Q: The target is a DUF2794 domain-containing protein from Rhodospirillales, possibly just one domain of it: MAQVIRLADRKKRGAPVYFNRAELNALLAVYSRFVAKGEWRDYGIAHEPGMARFSVHRHTHETAQYTVVKLAPRGPNAAPEYLLFEGDKRIRRSTSLLDLLNLFDKPVRLISS

The starting binder is: DAFESLRVRLFPSPDSVEVILEARLGDRVVEVARERMARSALGSPSALFRTFQRLYERYERERERERQ

Folding the sequences together gives this model.
């Protein structure tokens, strides 16, 4: 039983989902603008099986105003998917994080109202 | 002992911001590191990223030290 911890066990334990450096930089670019405006305050990062989450909060003890989720690819050739939540509502999905975050880079464009 | 989540909390004052890294370990939240940064640096994603990376690195060192 001393050999139960093997490379296979380490391999399974070593496959969490992470935001890479470019992804974190993009997320923090949006965050820093909204913190500077006084609209957001805290952020959180969480790891779960199959996903990573980046959340922003208006106040320290409130639920997240927005959450970005990165889903693990489902196969060796699959691209990661990114989801954007406002509160509990999924409002956007994309395979491009920058495309997902472009919503924050520009005013909401109202075509008809 | 894997952490479940991290949270960066900001406590601004007129000239500076205290940046506190908290980690959730099981059912409790602990402060693992903090830094003070200039308030003007809040408009810099690279400064925020570097501050977070420094705080996270301190957390990793403290975790490793407590294991031994």

All structures and binding outcomes here are computed predictions, not measurements.

With F3Y, L10D and F49Y, is the binder predicted to retain, exceed or fall short of its starting binding?

A: It falls short, and the model cannot place it reliably. In the starting design, Leu10 on the binder's first strand rests against target Val35 and Arg41, while Phe49 on its second helix meets target Arg21, Leu24 and Leu28. Both edits bring polar groups to largely greasy contacts, which may be costly. Binder Phe3 had no lasting contact.

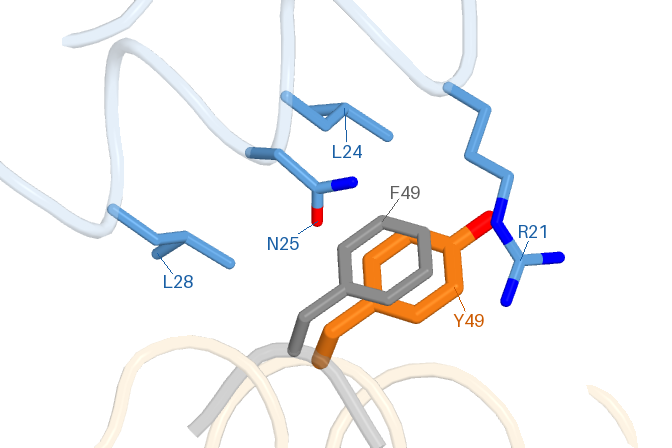
F49Y beside target Arg21, Leu24, Asn25 and Leu28, with the old side chain gray, the new one orange and target residues blue. Each close-up shows one of several predicted models, with close polar atoms joined by dashes; the discussion ignores those that don't recur across predictions.

Q: Is predicted binding preserved, improved or reduced after R9E, L10W and F52V?

A: Greatly reduced, with no dependable pose. Binder Arg9 lay against target Asp42 and Thr60, so glutamate could introduce charge repulsion. Tryptophan may crowd position 10, and valine may not reach target Tyr43 and Ile45 as binder Phe52 did. Their effects cannot be separated.

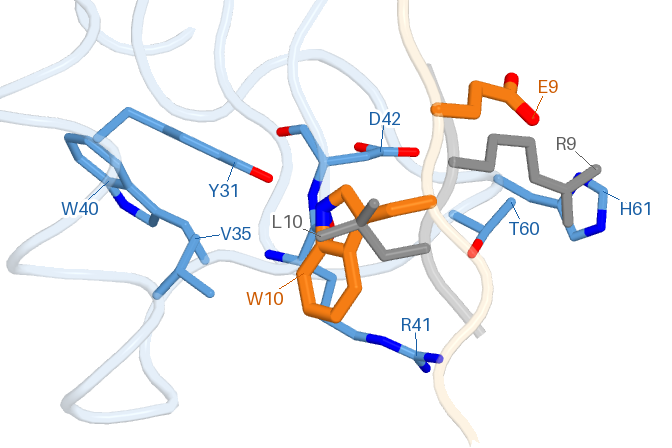
L10W and R9E, with target residues including Val35, Arg41, Asp42 and Thr60.

Q: Do E4R, L6N and L10A enhance predicted binding?

A: No, it is diminished, and the placement is uncertain. Binder Glu4 only grazed target Ala46 and His47, but Leu6 made a backbone hydrogen bond with target Ile45. Asparagine is less suited to a strand and may loosen that pairing, while alanine removes most of the side chain that met target Val35.

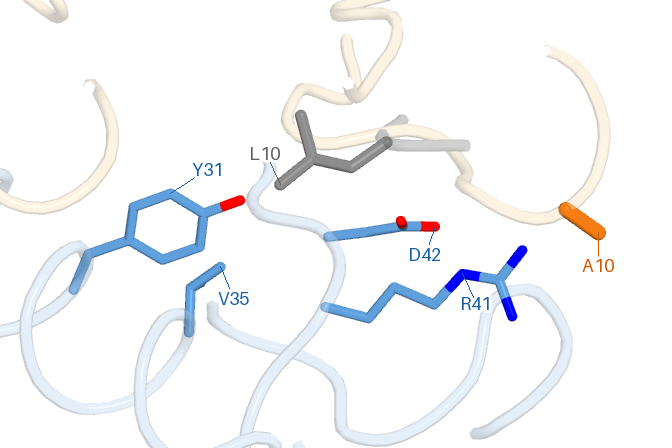
L10A laid onto the earlier pose, beside target Tyr31, Val35, Arg41 and Asp42.

Q: How should F3E, S5P and R9L compare with the starting design?

A: Predicted binding falls short, again without a trustworthy pose. Binder Ser5 sat against target Ala46, in the pairing strand. Proline lacks a backbone NH and could distort that strand, though leucine also removes a polar partner for target Asp42.

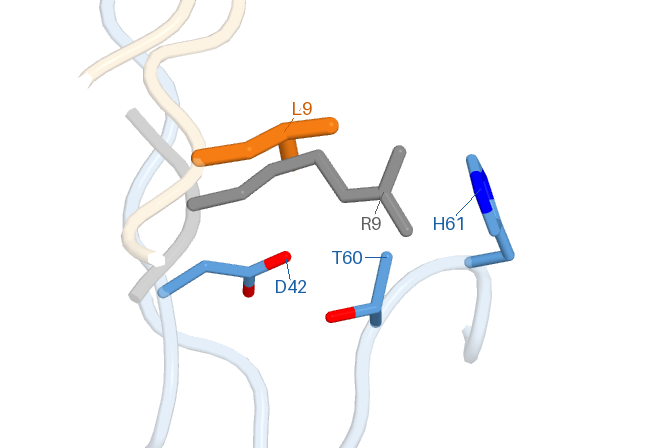
R9L beside target Asp42, Thr60 and His61.

Q: What happens to predicted binding with R7S alone?

A: It is greatly reduced. Binder Arg7 formed a salt bridge with target Asp42, leaned on His57 and hydrogen-bonded to the Thr60 backbone. No reliable pose remains, but this single edit suggests that arginine's reach and charge matter, since serine offers neither.

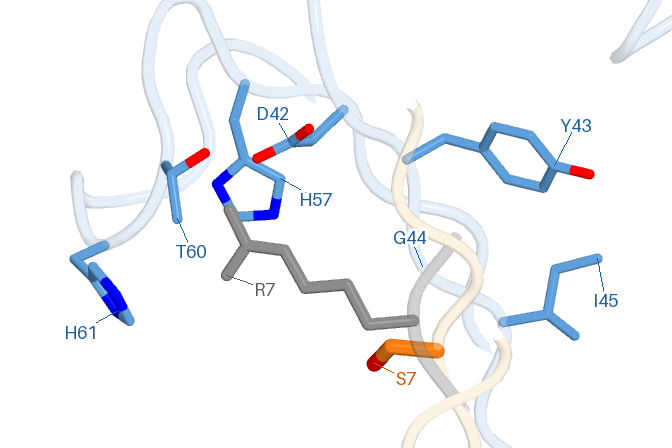
R7S, with target residues including Asp42, His57 and Thr60.

Q: Are V8I, F11H and L48K expected to strengthen binding?

A: No, it is predicted to weaken sharply, and the pose is unresolved. Binder Val8 met target Tyr43 through both backbone and side chain, Leu48 lay on target Tyr31 and Ser32, and Phe11 had no regular partner. Burying lysine against the target helix is one plausible cost, and crowding by isoleucine is another.

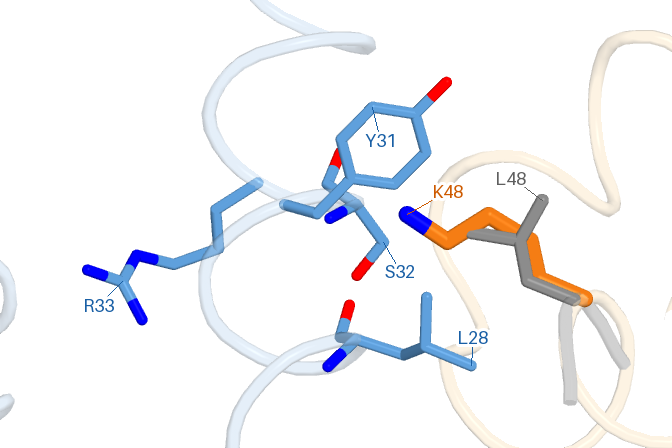
L48K laid onto the earlier pose, beside target Leu28, Tyr31, Ser32 and Arg33.

Q: Does L42P match, exceed or fall short of the starting design's predicted binding?

A: It falls short. Leu42, in the binder's first helix, touched target Val35. Proline may sacrifice that hydrophobic contact or disturb the helix, but the new pose is too uncertain to tell which.

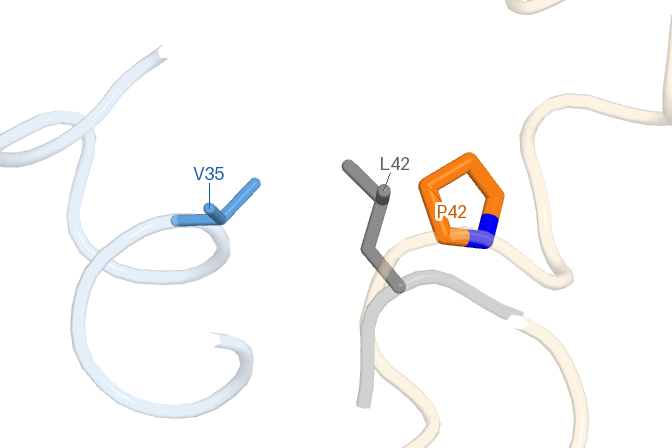
L42P beside target Val35.

Q: Do S5V, L48Q and F52G preserve, improve or reduce modelled binding?

A: They reduce it, leaving no clear pose. Glutamine puts a polar group where leucine met target Tyr31, and glycine removes the ring beside target Tyr43 and Ile45 while probably destabilizing the binder's helix. Valine's effect near target Ala46 is hidden among these.

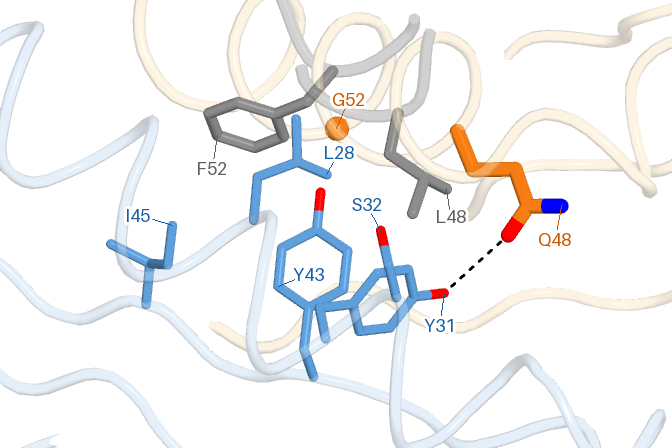
L48Q and F52G beside target Leu28, Tyr31, Ser32, Tyr43 and Ile45.

Q: Is predicted binding enhanced by R9Q, F49R and Y56H?

A: Yes, greatly, and all three carry forward in the best design so far. The pose shifts. Binder Gln9 stays against target Asp42 but leaves Thr60. Binder Arg49 meets target Ala29 and makes a backbone hydrogen bond with Ser32, away from the patch Phe49 covered. Binder His56 lies against target Leu24 and Tyr43 and hydrogen-bonds to the latter, whereas Tyr56 had no stable contact.

Elsewhere, binder Leu6 gains side-chain contact with target Ile45 and Phe52 with Ser32, while Arg7 loses its bond to Thr60. The helix seems better seated, but no single edit can take the credit.

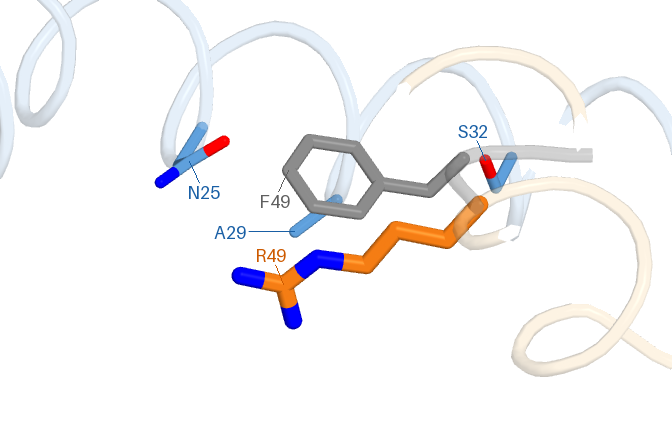
F49R, with the old binder laid onto the new pose, beside target Asn25, Ala29 and Ser32.

Q: Against that design, how do E4L, L48F and R63Y fare in prediction?

A: They fall far short. Binder Leu4 loses the backbone bond Glu4 made with target His47, and Tyr63 loses the contact Arg63 had with target Tyr18. Binder Phe48 keeps target Ser32 and Val35 but trades Ala36 for Tyr31. Its ring may displace the helix, since binder Pro45 leaves target Arg33 and Ala36, and Arg49 loses its Ser32 bond. Binder Arg7 regains its Thr60 bond, apparently too little compensation.

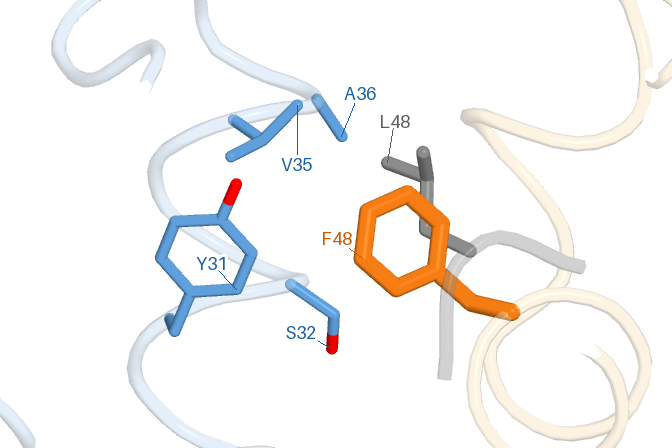
L48F beside target Tyr31, Ser32, Val35 and Ala36.

Q: Is predicted binding preserved, improved or reduced by R7F, L48W and R49K?

A: Reduced. Binder Trp48 and Lys49 keep their predecessors' contacts along the target helix. Binder Phe7, however, gives up the salt bridge to target Asp42 and the contact with His57, merely brushing Tyr43 and Gly44. That is the likeliest cause given R7S, although this step does not isolate it.

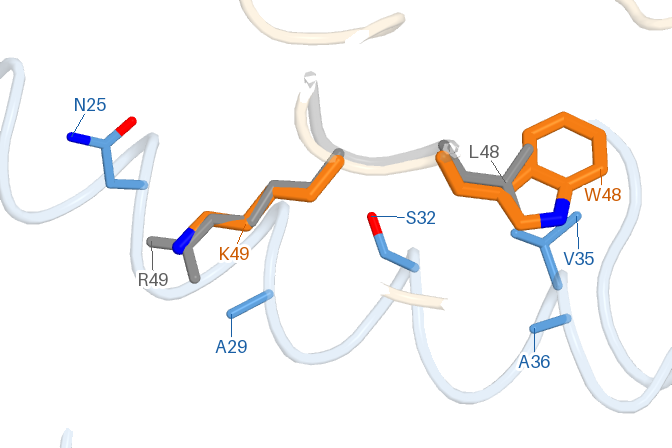
L48W and R49K beside target Asn25, Ala29, Ser32, Val35 and Ala36.

Q: Should V8W, L10D and L42V enhance binding?

A: No, the prediction is much weaker and the pose unreliable. Tryptophan may not fit where binder Val8 meets target Tyr43. Aspartate replaces Leu10, whose backbone bonded to target Arg41 and Asp42, and it could repel Asp42. Binder Leu42 was by now only skimming target Val35 and Ala36.

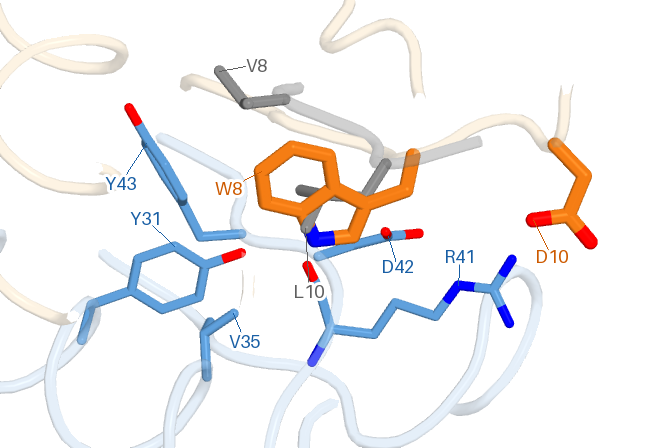
V8W and L10D laid onto the earlier pose, with target residues including Arg41, Asp42 and Tyr43.

Q: Does F52Q retain, exceed or fall short of the predicted binding of the best design so far?

A: It falls short. Binder Phe52 covered target Leu28, Tyr31, Ser32 and Tyr43. Glutamine keeps Leu28 and Tyr43, even hydrogen-bonding to Tyr43, but loses the other two. Binder Gln53 also loses its bond to target Asn25, and new contacts from binder Phe3 do not rescue the result. The site seems to prefer hydrophobic coverage to an extra hydrogen bond.

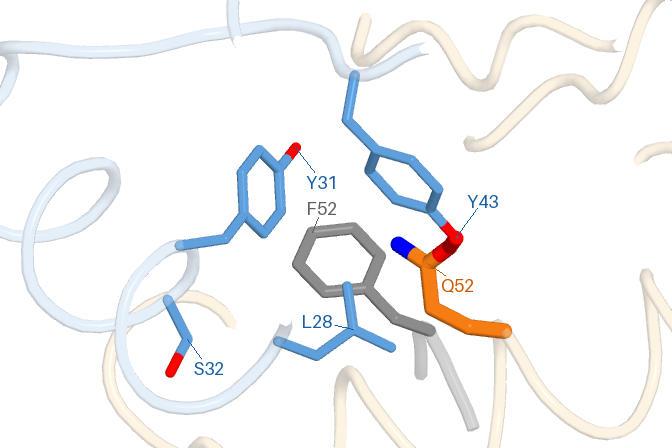
F52Q beside target Leu28, Tyr31, Ser32 and Tyr43.

Q: What becomes of predicted binding after E4R, V8Y and G43M?

A: It is greatly reduced, and the binder cannot be placed with confidence. Tyrosine may crowd target Tyr43, and methionine adds bulk where binder Gly43 just grazed target Ala36. Arginine reverses the charge at the position paired with target His47. Any of these could contribute.

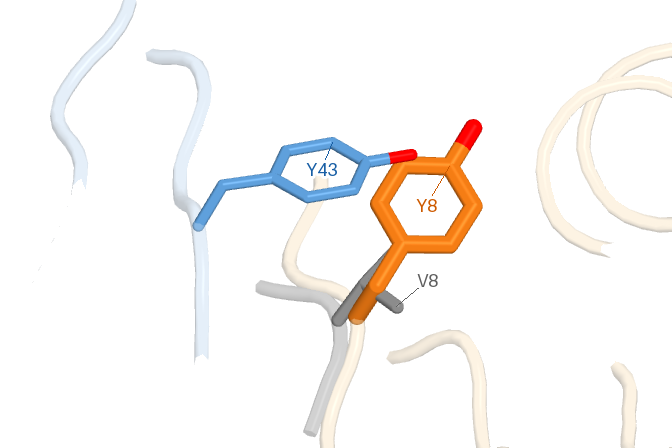
V8Y laid onto the earlier pose, beside target Tyr43.

Q: Does E4H enhance predicted binding?

A: No, it is essentially unaltered, so Glu4 stays. Binder His4 makes the same backbone hydrogen bond with target His47, suggesting that this position works mainly through its backbone.

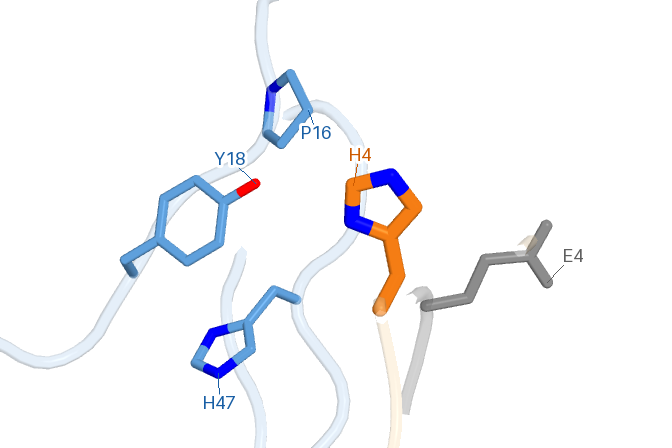
E4H beside target Pro16, Tyr18 and His47.

Q: And how does F52L compare in prediction with the best design so far?

A: It exceeds it and is kept. Binder Leu52 holds target Leu28, Tyr31 and Tyr43, dropping only Ser32. Unlike glutamine, it stays hydrophobic and keeps Tyr31, and it may fit more easily than a rigid ring. Still, the contacts do not explain the gain: binder Leu48 leaves target Ala36, Arg49 loses its Ser32 bond, and His56 lies less closely against Tyr43.

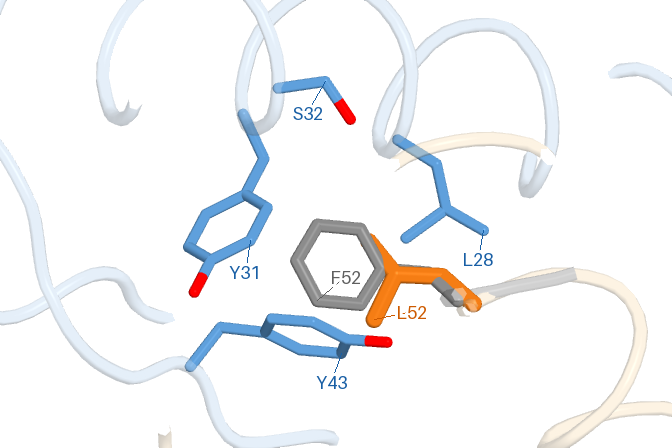
F52L beside target Leu28, Tyr31, Ser32 and Tyr43.

Q: Which design is best overall?

A: The one combining R9Q, F49R, F52L and Y56H, with a confidently modelled interface and far better predicted binding than the start: DAFESLRVQLFPSPDSVEVILEARLGDRVVEVARERMARSALGSPSALRRTLQRLHERYERERERERQ

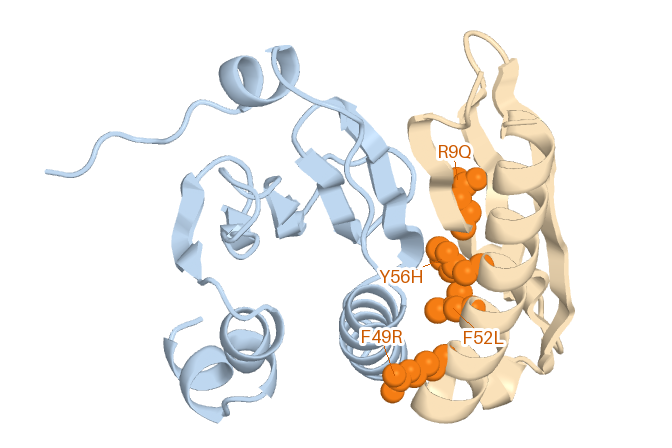
The final complex, with the target pale blue, the binder pale orange and the side chains changed from the start as orange spheres.

Q: What does this target want from a binder?

A: The predictions favor a strand whose positions 4, 6 and 8 pair through the backbone with target His47, Ile45 and Tyr43. They favor arginine at binder position 7, near target His57, Thr60 and Asp42, with valine at 8 and leucine at 10.

On the binder's second helix, they favor leucine at 48, against target Ser32 and Val35, and at 52, against target Leu28, Tyr31 and Tyr43. Binder Gln9, Arg49 and His56 are supported as a set, with His56 hydrogen-bonding to target Tyr43. Binder Gln53, Tyr59 and Arg63 add contacts with target Asn25, His47 and Tyr18, respectively.

Single edits argue against serine at 7, proline at 42 and glutamine at 52. Proline in the strand, larger side chains at 8 and replacing leucine at 10 or 48 also look unfavorable, though that evidence comes only from combined edits.